Client: How does a binder grip a site that crowds acidic side chains beside arginines, with a hydrophobic loop at one edge? The target is 2-amino-4-hydroxy-6-hydroxymethyldihydropteridine diphosphokinase from Micrococcales.

Its sequence is: MSRAVVAYGANLGDREATIDRAVRELADTPGVRLVAVSPVYESAAIKLDGVDHEAPGYLNGVVVLEVELAPLVLLERLLEIEAAHGRDRSPDAERWGDRTLDLDLIDVDGLQVDDERLTLPHPRAWQRAFVLQPWLDVEPDAVLAGRGPIAVLRAQADDEVVRR

The starting 90-residue minibinder is: GIDWDKLIEVLAKFLKGKVSKEEIEKIVEKELEKGLPDDYDVFKEVLNEIKRKFKDKVTKEDRKILQQIYNNVTREMDRESYYRRFRRRR

This is the structural model for those sequences.
């Protein structure tokens, strides 16, 4: 039994409904138990092909899970759920500008893994307020392996998020 | 990787009146020539150099926006480069 932190983001369509369905799909997965769901935060959506300042921002949050799955198996499940909620990622589409749902594996029991298929902890979470703030709300004493306490990292992050 | 031409355009728009497109282009070219390990590192150093070289023009609010751009672009790169090993399985 491991403890995993998964970050979610949605910026297209009915963002709240997408998040709710994704969380339910995770919780219904065999070997997965939902421990906590964070408050939701909004962040700006800035994309290289777009200058549409009227586009909705991302809704972001984290869930904390207890899992009997190996980390790579959990990652595969996250990607399956993403695919069910997003555009087809055909070989012809080299950029994913418009996606309904992002699910990112942030941490599993403080494991440090760096191979072709899996990097843990997530290598860029340490500077992302849209991950750190919701995580801090549900696990205030958490540590990001190799980086330090998430409370300290959140205080250092420059990007903005707004509680919904 | 990063579409550097489009990134330059985005940065020039957000820094309009403070840092020209040509100045950003030169910084990108210089950082690419350094042989850094990946595009994430090149992008980070481009932003650091903009903040350093144009410190008198780049405000605190500009730095927040630059961090937001970095986080959003690298969020996209994560899906393509870092976790793409499972694309096409579905």
């Amino acid at each position: 039994m491991s403890r995993a932190v998964v970050a979610y983001g949605a910026n297209l369509g009915d963002r709240e409904a997408t998040i709710d369905r994704a969380v339910r799909e995770l919780a219904d997965t065999p070997g997965v138990r939902l421990v906590a769901v964070s408050p939701v935060y909004e962040s700006a959506a800035i994309k290289l092909d777009g200058v549409d300042h009227e586009a909705p921002g991302y809704l972001n949050g984290v869930v904390v899970l207890e899992v009997e799955l190996a980390p790579l198996v959990l990652l595969e499940r996250l990607l399956e759920i993403e695919a069910a909620h997003g555009r087809d990622r055909s070989p012809d589409a080299e950029r994913w500008g418009d996606r309904t749902l992002d699910l990112d594996l942030i941490d599993v029991d403080g494991l440090q893994v760096d191979d072709e298929r899996l990097t843990l902890p997530h290598p860029r979470a340490w500077q992302r307020a849209f991950v750190l703030q919701p995580w801090l709300d549900v696990e205030p004493d958490a540590v990001l392996a190799g980086r330090g306490p998430i409370a300290v990292l959140r205080a250092q992050a420059d990007d903005e998020v707004v509680r919904r | 990787g990063i579409d550097w031409d489009k990134l330059i355009e985005v940065l020039a728009k957000f820094l309009k009146g403070k840092v020209s497109k040509e100045e950003i282009e030169k910084i990108v070219e210089k950082e690419l020539e350094k042989g850094l390990p990946d595009d994430y590192d090149v992008f980070k150093e481009v932003l650091n150099e903009i903040k350093r070289k144009f410190k008198d023009k780049v405000t605190k609010e500009d730095r927040k926006i630059l961090q937001q751009i970095y986080n959003n672009v690298t969020r996209e790169m994560d899906r393509e480069s870092y976790y793409r090993r499972f694309r096409r399985r579905r």

Consultant: Mostly through its fourth helix, with help from the first and third. All structures and binding effects here are computed, not measured. Each candidate is compared with the parent, the best design so far.

Client: What about the binder mutations D3→Y, N72→L, Y83→K and R90→I?

Consultant: In helix 4, N72 hydrogen-bonds to the target backbone at A44 and I46, and Y83 meets target L75 and H122. D3 grazes target L48, and R90 is free. This candidate ranks lower. In a shifted pose, the leucine touches target L48 and Y58 without hydrogen bonds, and the other new residues lack steady partners. Losing both helix 4 anchors may explain it.

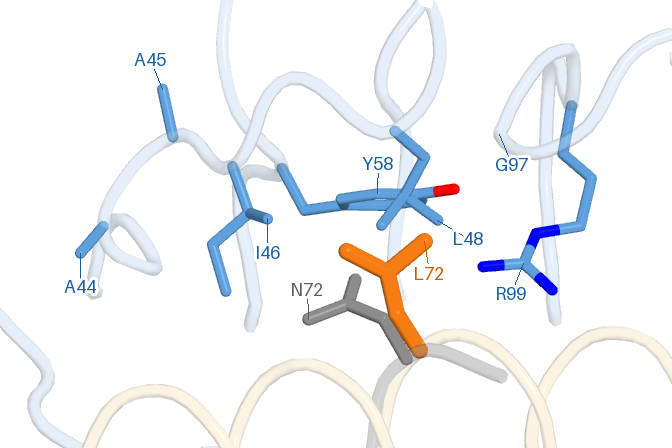
N72→L is shown with the old side chain gray, the new one orange, and target residues including A44, I46, L48 and Y58 blue. Only one of the repeated predictions is pictured each time, with dashes for its possible hydrogen bonds; a bond that most other predictions lack is treated as absent in the text.

Client: And Y82→K with F86→Y?

Consultant: Late in helix 4, Y82 skims target T119, while F86 rests against target L72, L75, E76 and L79. The pair is predicted to boost binding and is carried forward. The pose shifts, and the new tyrosine meets target L79 and A83. K82 forms salt bridges with target E82 and D104 and bonds to the L103 backbone, so charge pairing plausibly contributes.

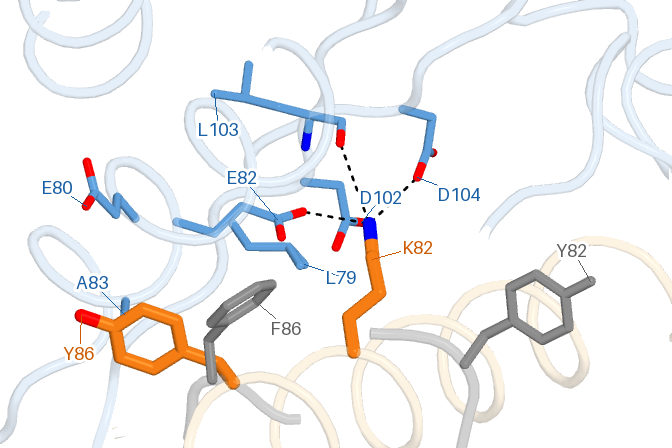
Y82→K and F86→Y appear near target L79, E82, A83 and D104, with the old binder laid onto the new pose.

Client: What do F14→E, E31→Q, Q68→S and D78→E do?

Consultant: F14 and E31 have no steady partners in this parent. In helix 4, Q68 touches target D159, and D78 pairs with target R124 and R128. The set ranks higher and becomes the parent. E78 keeps both salt bridges and adds a hydrogen bond to target H122, while the other three make little or no contact. Its longer reach may help, despite approaching the target's acidic D104.

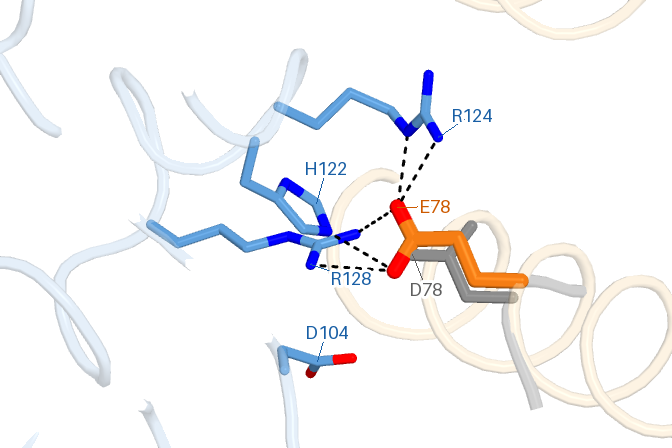
D78→E is shown among target D104, H122, R124 and R128.

Client: How about V10→Y and K44→H?

Consultant: V10, in helix 1, touches target L48, and K44, in helix 3, touches target W126. The calculation favors this candidate, making it the parent. H44 keeps the same partner, while Y10 spans target I46 and L48, so the ring probably covers that hydrophobic loop better.

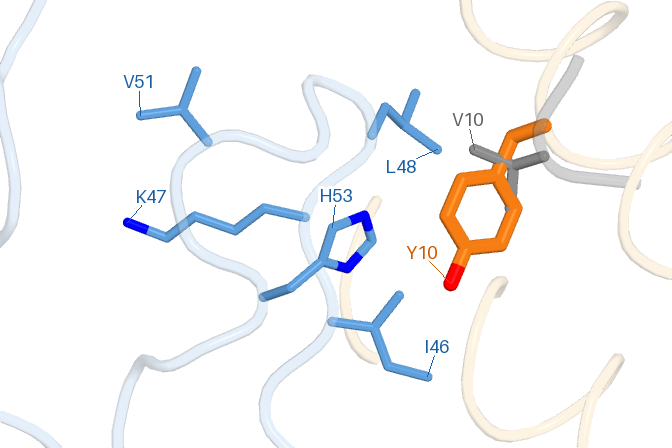
V10→Y appears beside target I46, L48 and H53.

Client: What happens with R79→K and Y86→N?

Consultant: R79, in helix 4, bonds to target Y58, lies against R99 and pairs with D102, while Y86 covers target A83. The result is computed to be unfavorable. The lysine keeps those partners, but the asparagine hardly reaches the target, suggesting that lost ring contact is a cost.

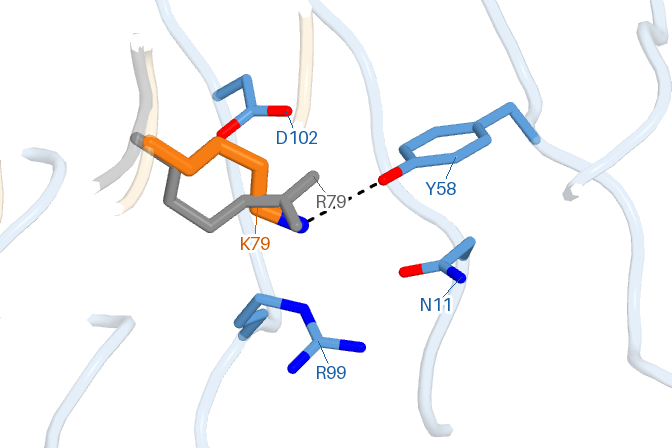
R79→K is shown with target Y58, R99 and D102.

Client: And R75→K with K82→E?

Consultant: R75, in helix 4, lies against target Y58 and F130, and K82 pairs with target E82 and D104. These mutations are predicted to diminish binding. K75 leaves the rings and pairs with target D104, while the binder's new glutamate faces both target acids. Repulsion is a likely contributor.

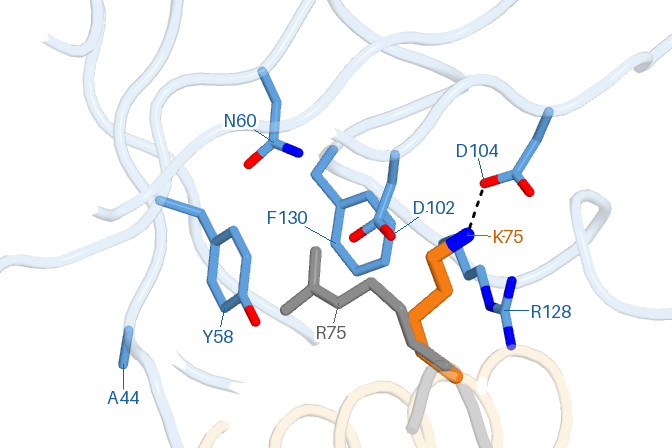
R75→K appears among target Y58, D102, D104 and F130.

Client: What of V58→I and V73→I?

Consultant: V58 sits in a loop without target contact, and V73, in helix 4, touches target L48. The ranking is about level, so the parent stays. I58 remains free and I73 meets the same leucine, apparently gaining little from the extra carbon.

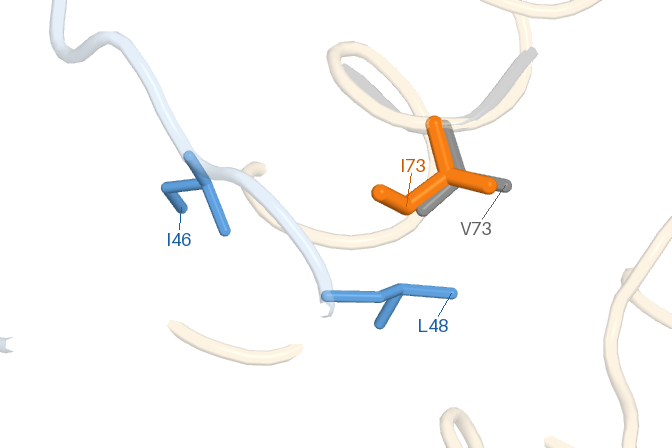
V73→I is shown beside target I46 and L48.

Client: Suppose V73→I comes with R85→L?

Consultant: V73 again starts against target L48. R85, late in helix 4, pairs with target E76, touches L79 and bonds to the R117 backbone. The calculation is essentially neutral, and neither mutation is kept. I73 retains its contact, while L85 only brushes target E116 and R117, so the arginine's interactions seem dispensable.

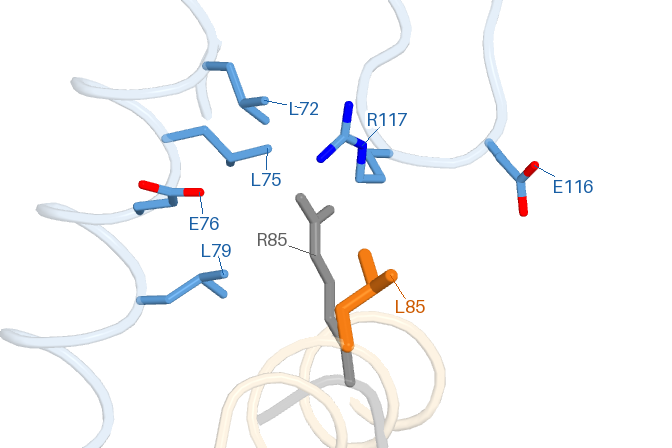
R85→L appears near target E76, L79, E116 and R117.

Client: How do K6→Y, E78→R, Y83→Q and Y86→I fare?

Consultant: K6, in helix 1, touches target L48, and E78 engages target H122, R124 and R128. Y83 meets target R95 and W96, and Y86 meets target A83. This candidate ranks far lower. It cannot be placed reliably, so its contacts are unknown, though an arginine facing target arginines could plausibly be repelled.

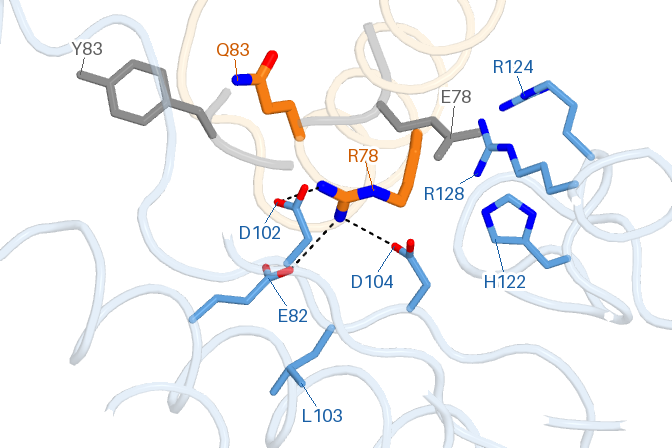
E78→R and Y83→Q are shown with target D104, H122, R124 and R128.

Client: What about K64→H, Q67→T, R79→L and R85→Q?

Consultant: Early in helix 4, K64 skims the target's acidic D158 to E160 loop, and Q67 hydrogen-bonds to target Q127. R79 engages target Y58 and D102, and R85 pairs with target E76. The set is strongly disfavored by the calculation. H64 and Q85 find target backbone at D158 and E116, but the bonds to Q127 and Y58 disappear, along with both salt bridges. Those polar losses probably add up.

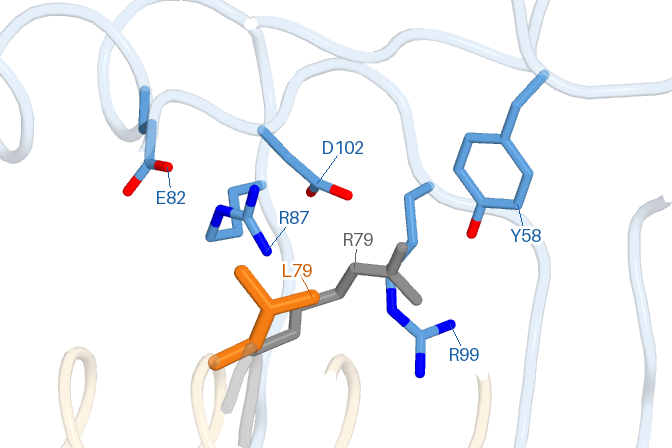
R79→L appears with target Y58, R99 and D102.

Client: And D38→S with N48→E?

Consultant: Neither D38, in a loop, nor N48, in helix 3, has a steady target partner. Predicted binding is about unchanged, and the parent stays. The replacements make no steady contact either, which likely explains it.

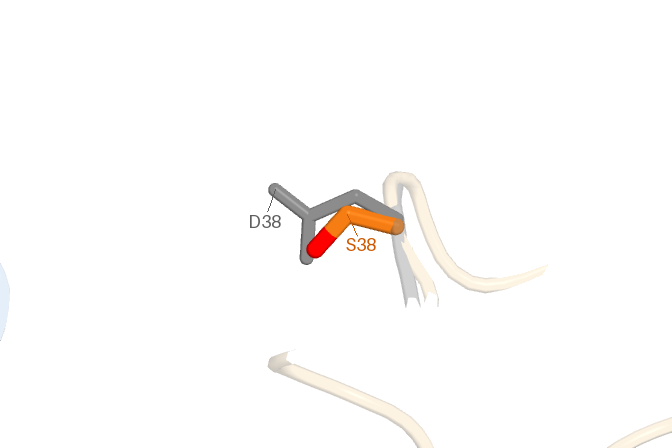
D38→S is shown with no target residue close enough to draw.

Client: What comes of V73→R and R87→Q?

Consultant: V73 rests on target L48, while R87, further along helix 4, is unengaged. The pair is computed to be unfavorable. Q87 stays free and R73 still touches the leucine, but a long, charged side chain may suit that hydrophobic spot less well than valine or isoleucine.

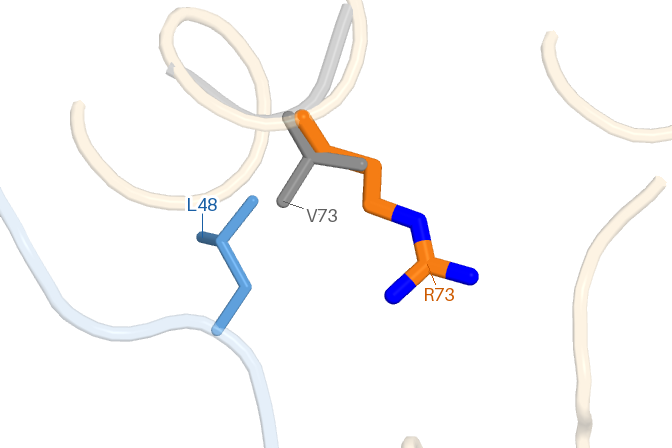
V73→R appears beside target L48.

Client: How about N71→F and N72→A?

Consultant: Midway along helix 4, N71 hydrogen-bonds to target D159 and the Q127 backbone, and N72 to the target backbone at A44 and I46. The mutations are predicted to diminish binding greatly. F71 lies against target R128 and F130, and A72 against target I46. Neither side chain can hydrogen-bond, which is the likely problem.

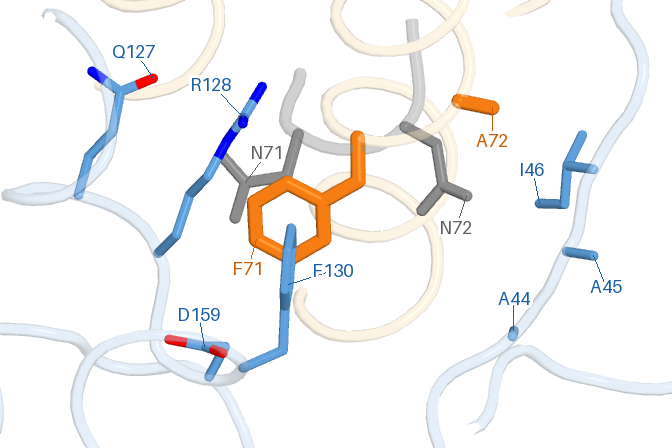
N71→F and N72→A are shown with target A44, I46, Q127 and D159.

Client: And Y70→W with N72→T?

Consultant: Y70, also in helix 4, touches target Q127, while N72 holds the target backbone at A44 and I46. This candidate ranks lower. W70 adds a bond to target Q127 and contact with R124, but T72 meets target I46 and L48 without the backbone bonds. Threonine may be too short to make them.

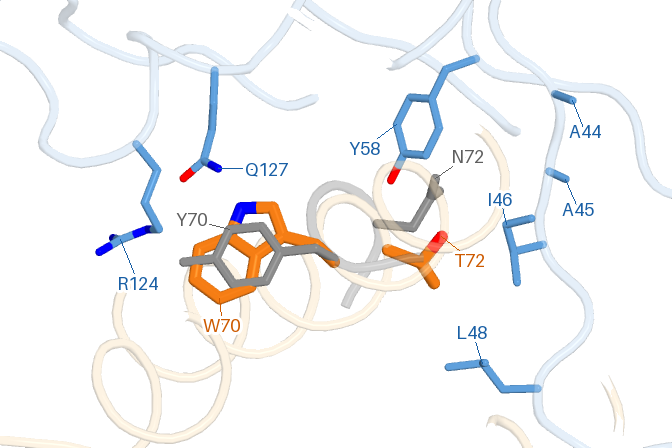
N72→T and Y70→W appear near target A44, I46, R124 and Q127.

Client: What do K6→A, K64→R, N71→L and Y86→F do?

Consultant: K6 touches target L48, K64 grazes the target's acidic loop, N71 bonds to target Q127 and D159, and Y86 covers target A83. The combination is computed to be highly unfavorable. R64 gains a salt bridge to target E160 and F86 keeps its contact, but A6 disengages and L71 merely touches target D159. Losing the asparagine's hydrogen bonds is again a plausible cause.

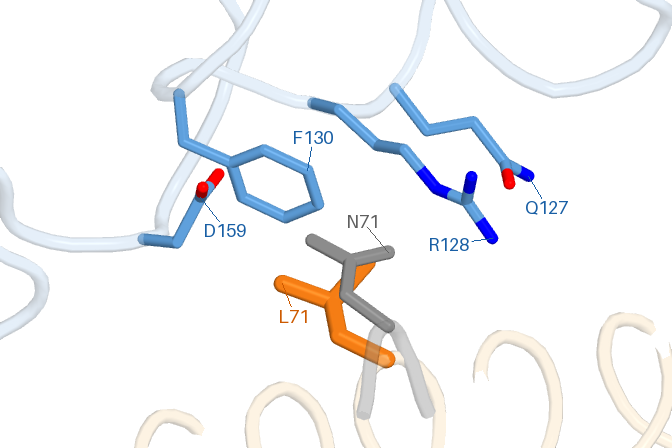
N71→L is shown among target Q127, R128, F130 and D159.

Client: What about Q67→Y and K82→L?

Consultant: Q67 bonds to the side chain and backbone of target Q127, and K82 pairs with target E82 and D104. The calculation disfavors this candidate. Y67 keeps contact only with target D158 and D159, while L82 scarcely reaches target L79. Hydrophobic bulk seems a poor substitute for those polar interactions.

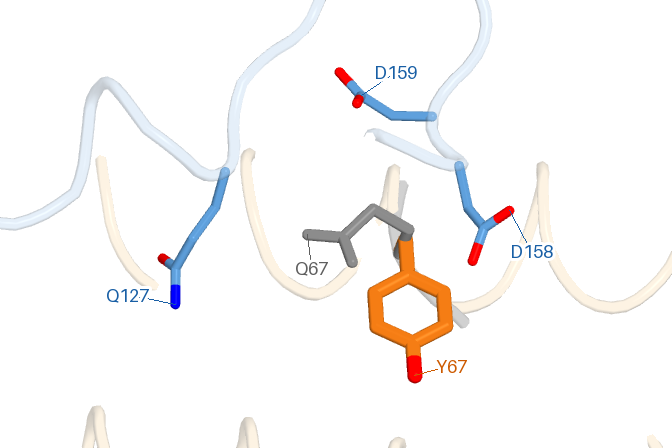
Q67→Y appears beside target Q127, D158 and D159.

Client: Which design comes out best overall?

Consultant: The one carrying V10→Y, F14→E, E31→Q, K44→H, Q68→S, D78→E, Y82→K and F86→Y. It ranks far higher than the start, with a confidently predicted interface.

Its sequence is: GIDWDKLIEYLAKELKGKVSKEEIEKIVEKQLEKGLPDDYDVFHEVLNEIKRKFKDKVTKEDRKILQSIYNNVTREMERESKYRRYRRRR

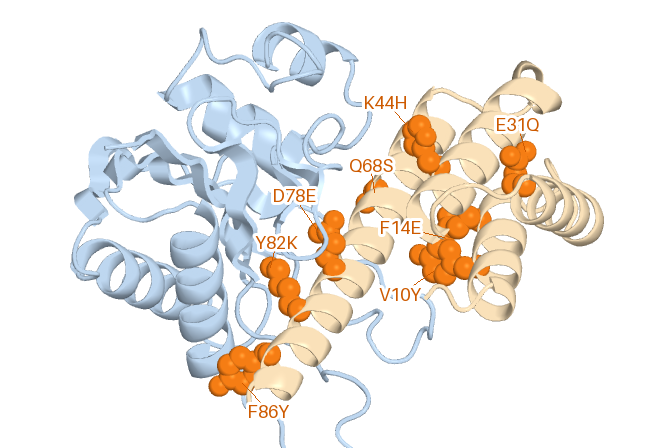
The whole final complex shows the target in pale blue and the binder in pale orange, with side chains that differ from the start as orange spheres.

Client: So what does this target want from a binder?

Consultant: The mutations come in groups, so individual roles are inferred. The predictions favor a fourth helix with matched charges: glutamate at 78 for target R124 and R128, lysine at 82 for target E82 and D104, and a positive side chain at 79 for target D102. They also favor amides at binder positions 67, 71 and 72, which hydrogen-bond to the backbone of target loops.

Around that polar center, they favor tyrosine at 10 and valine or isoleucine at 73 against the target's hydrophobic loop, plus an aromatic ring at 86 over target A83. Binder positions 38, 48, 58 and 85 appear tolerant. The calculation disfavors candidates that reverse the charge at 78 or 82, put arginine at 73, or trade the hydrogen-bonding amides for hydrophobic side chains.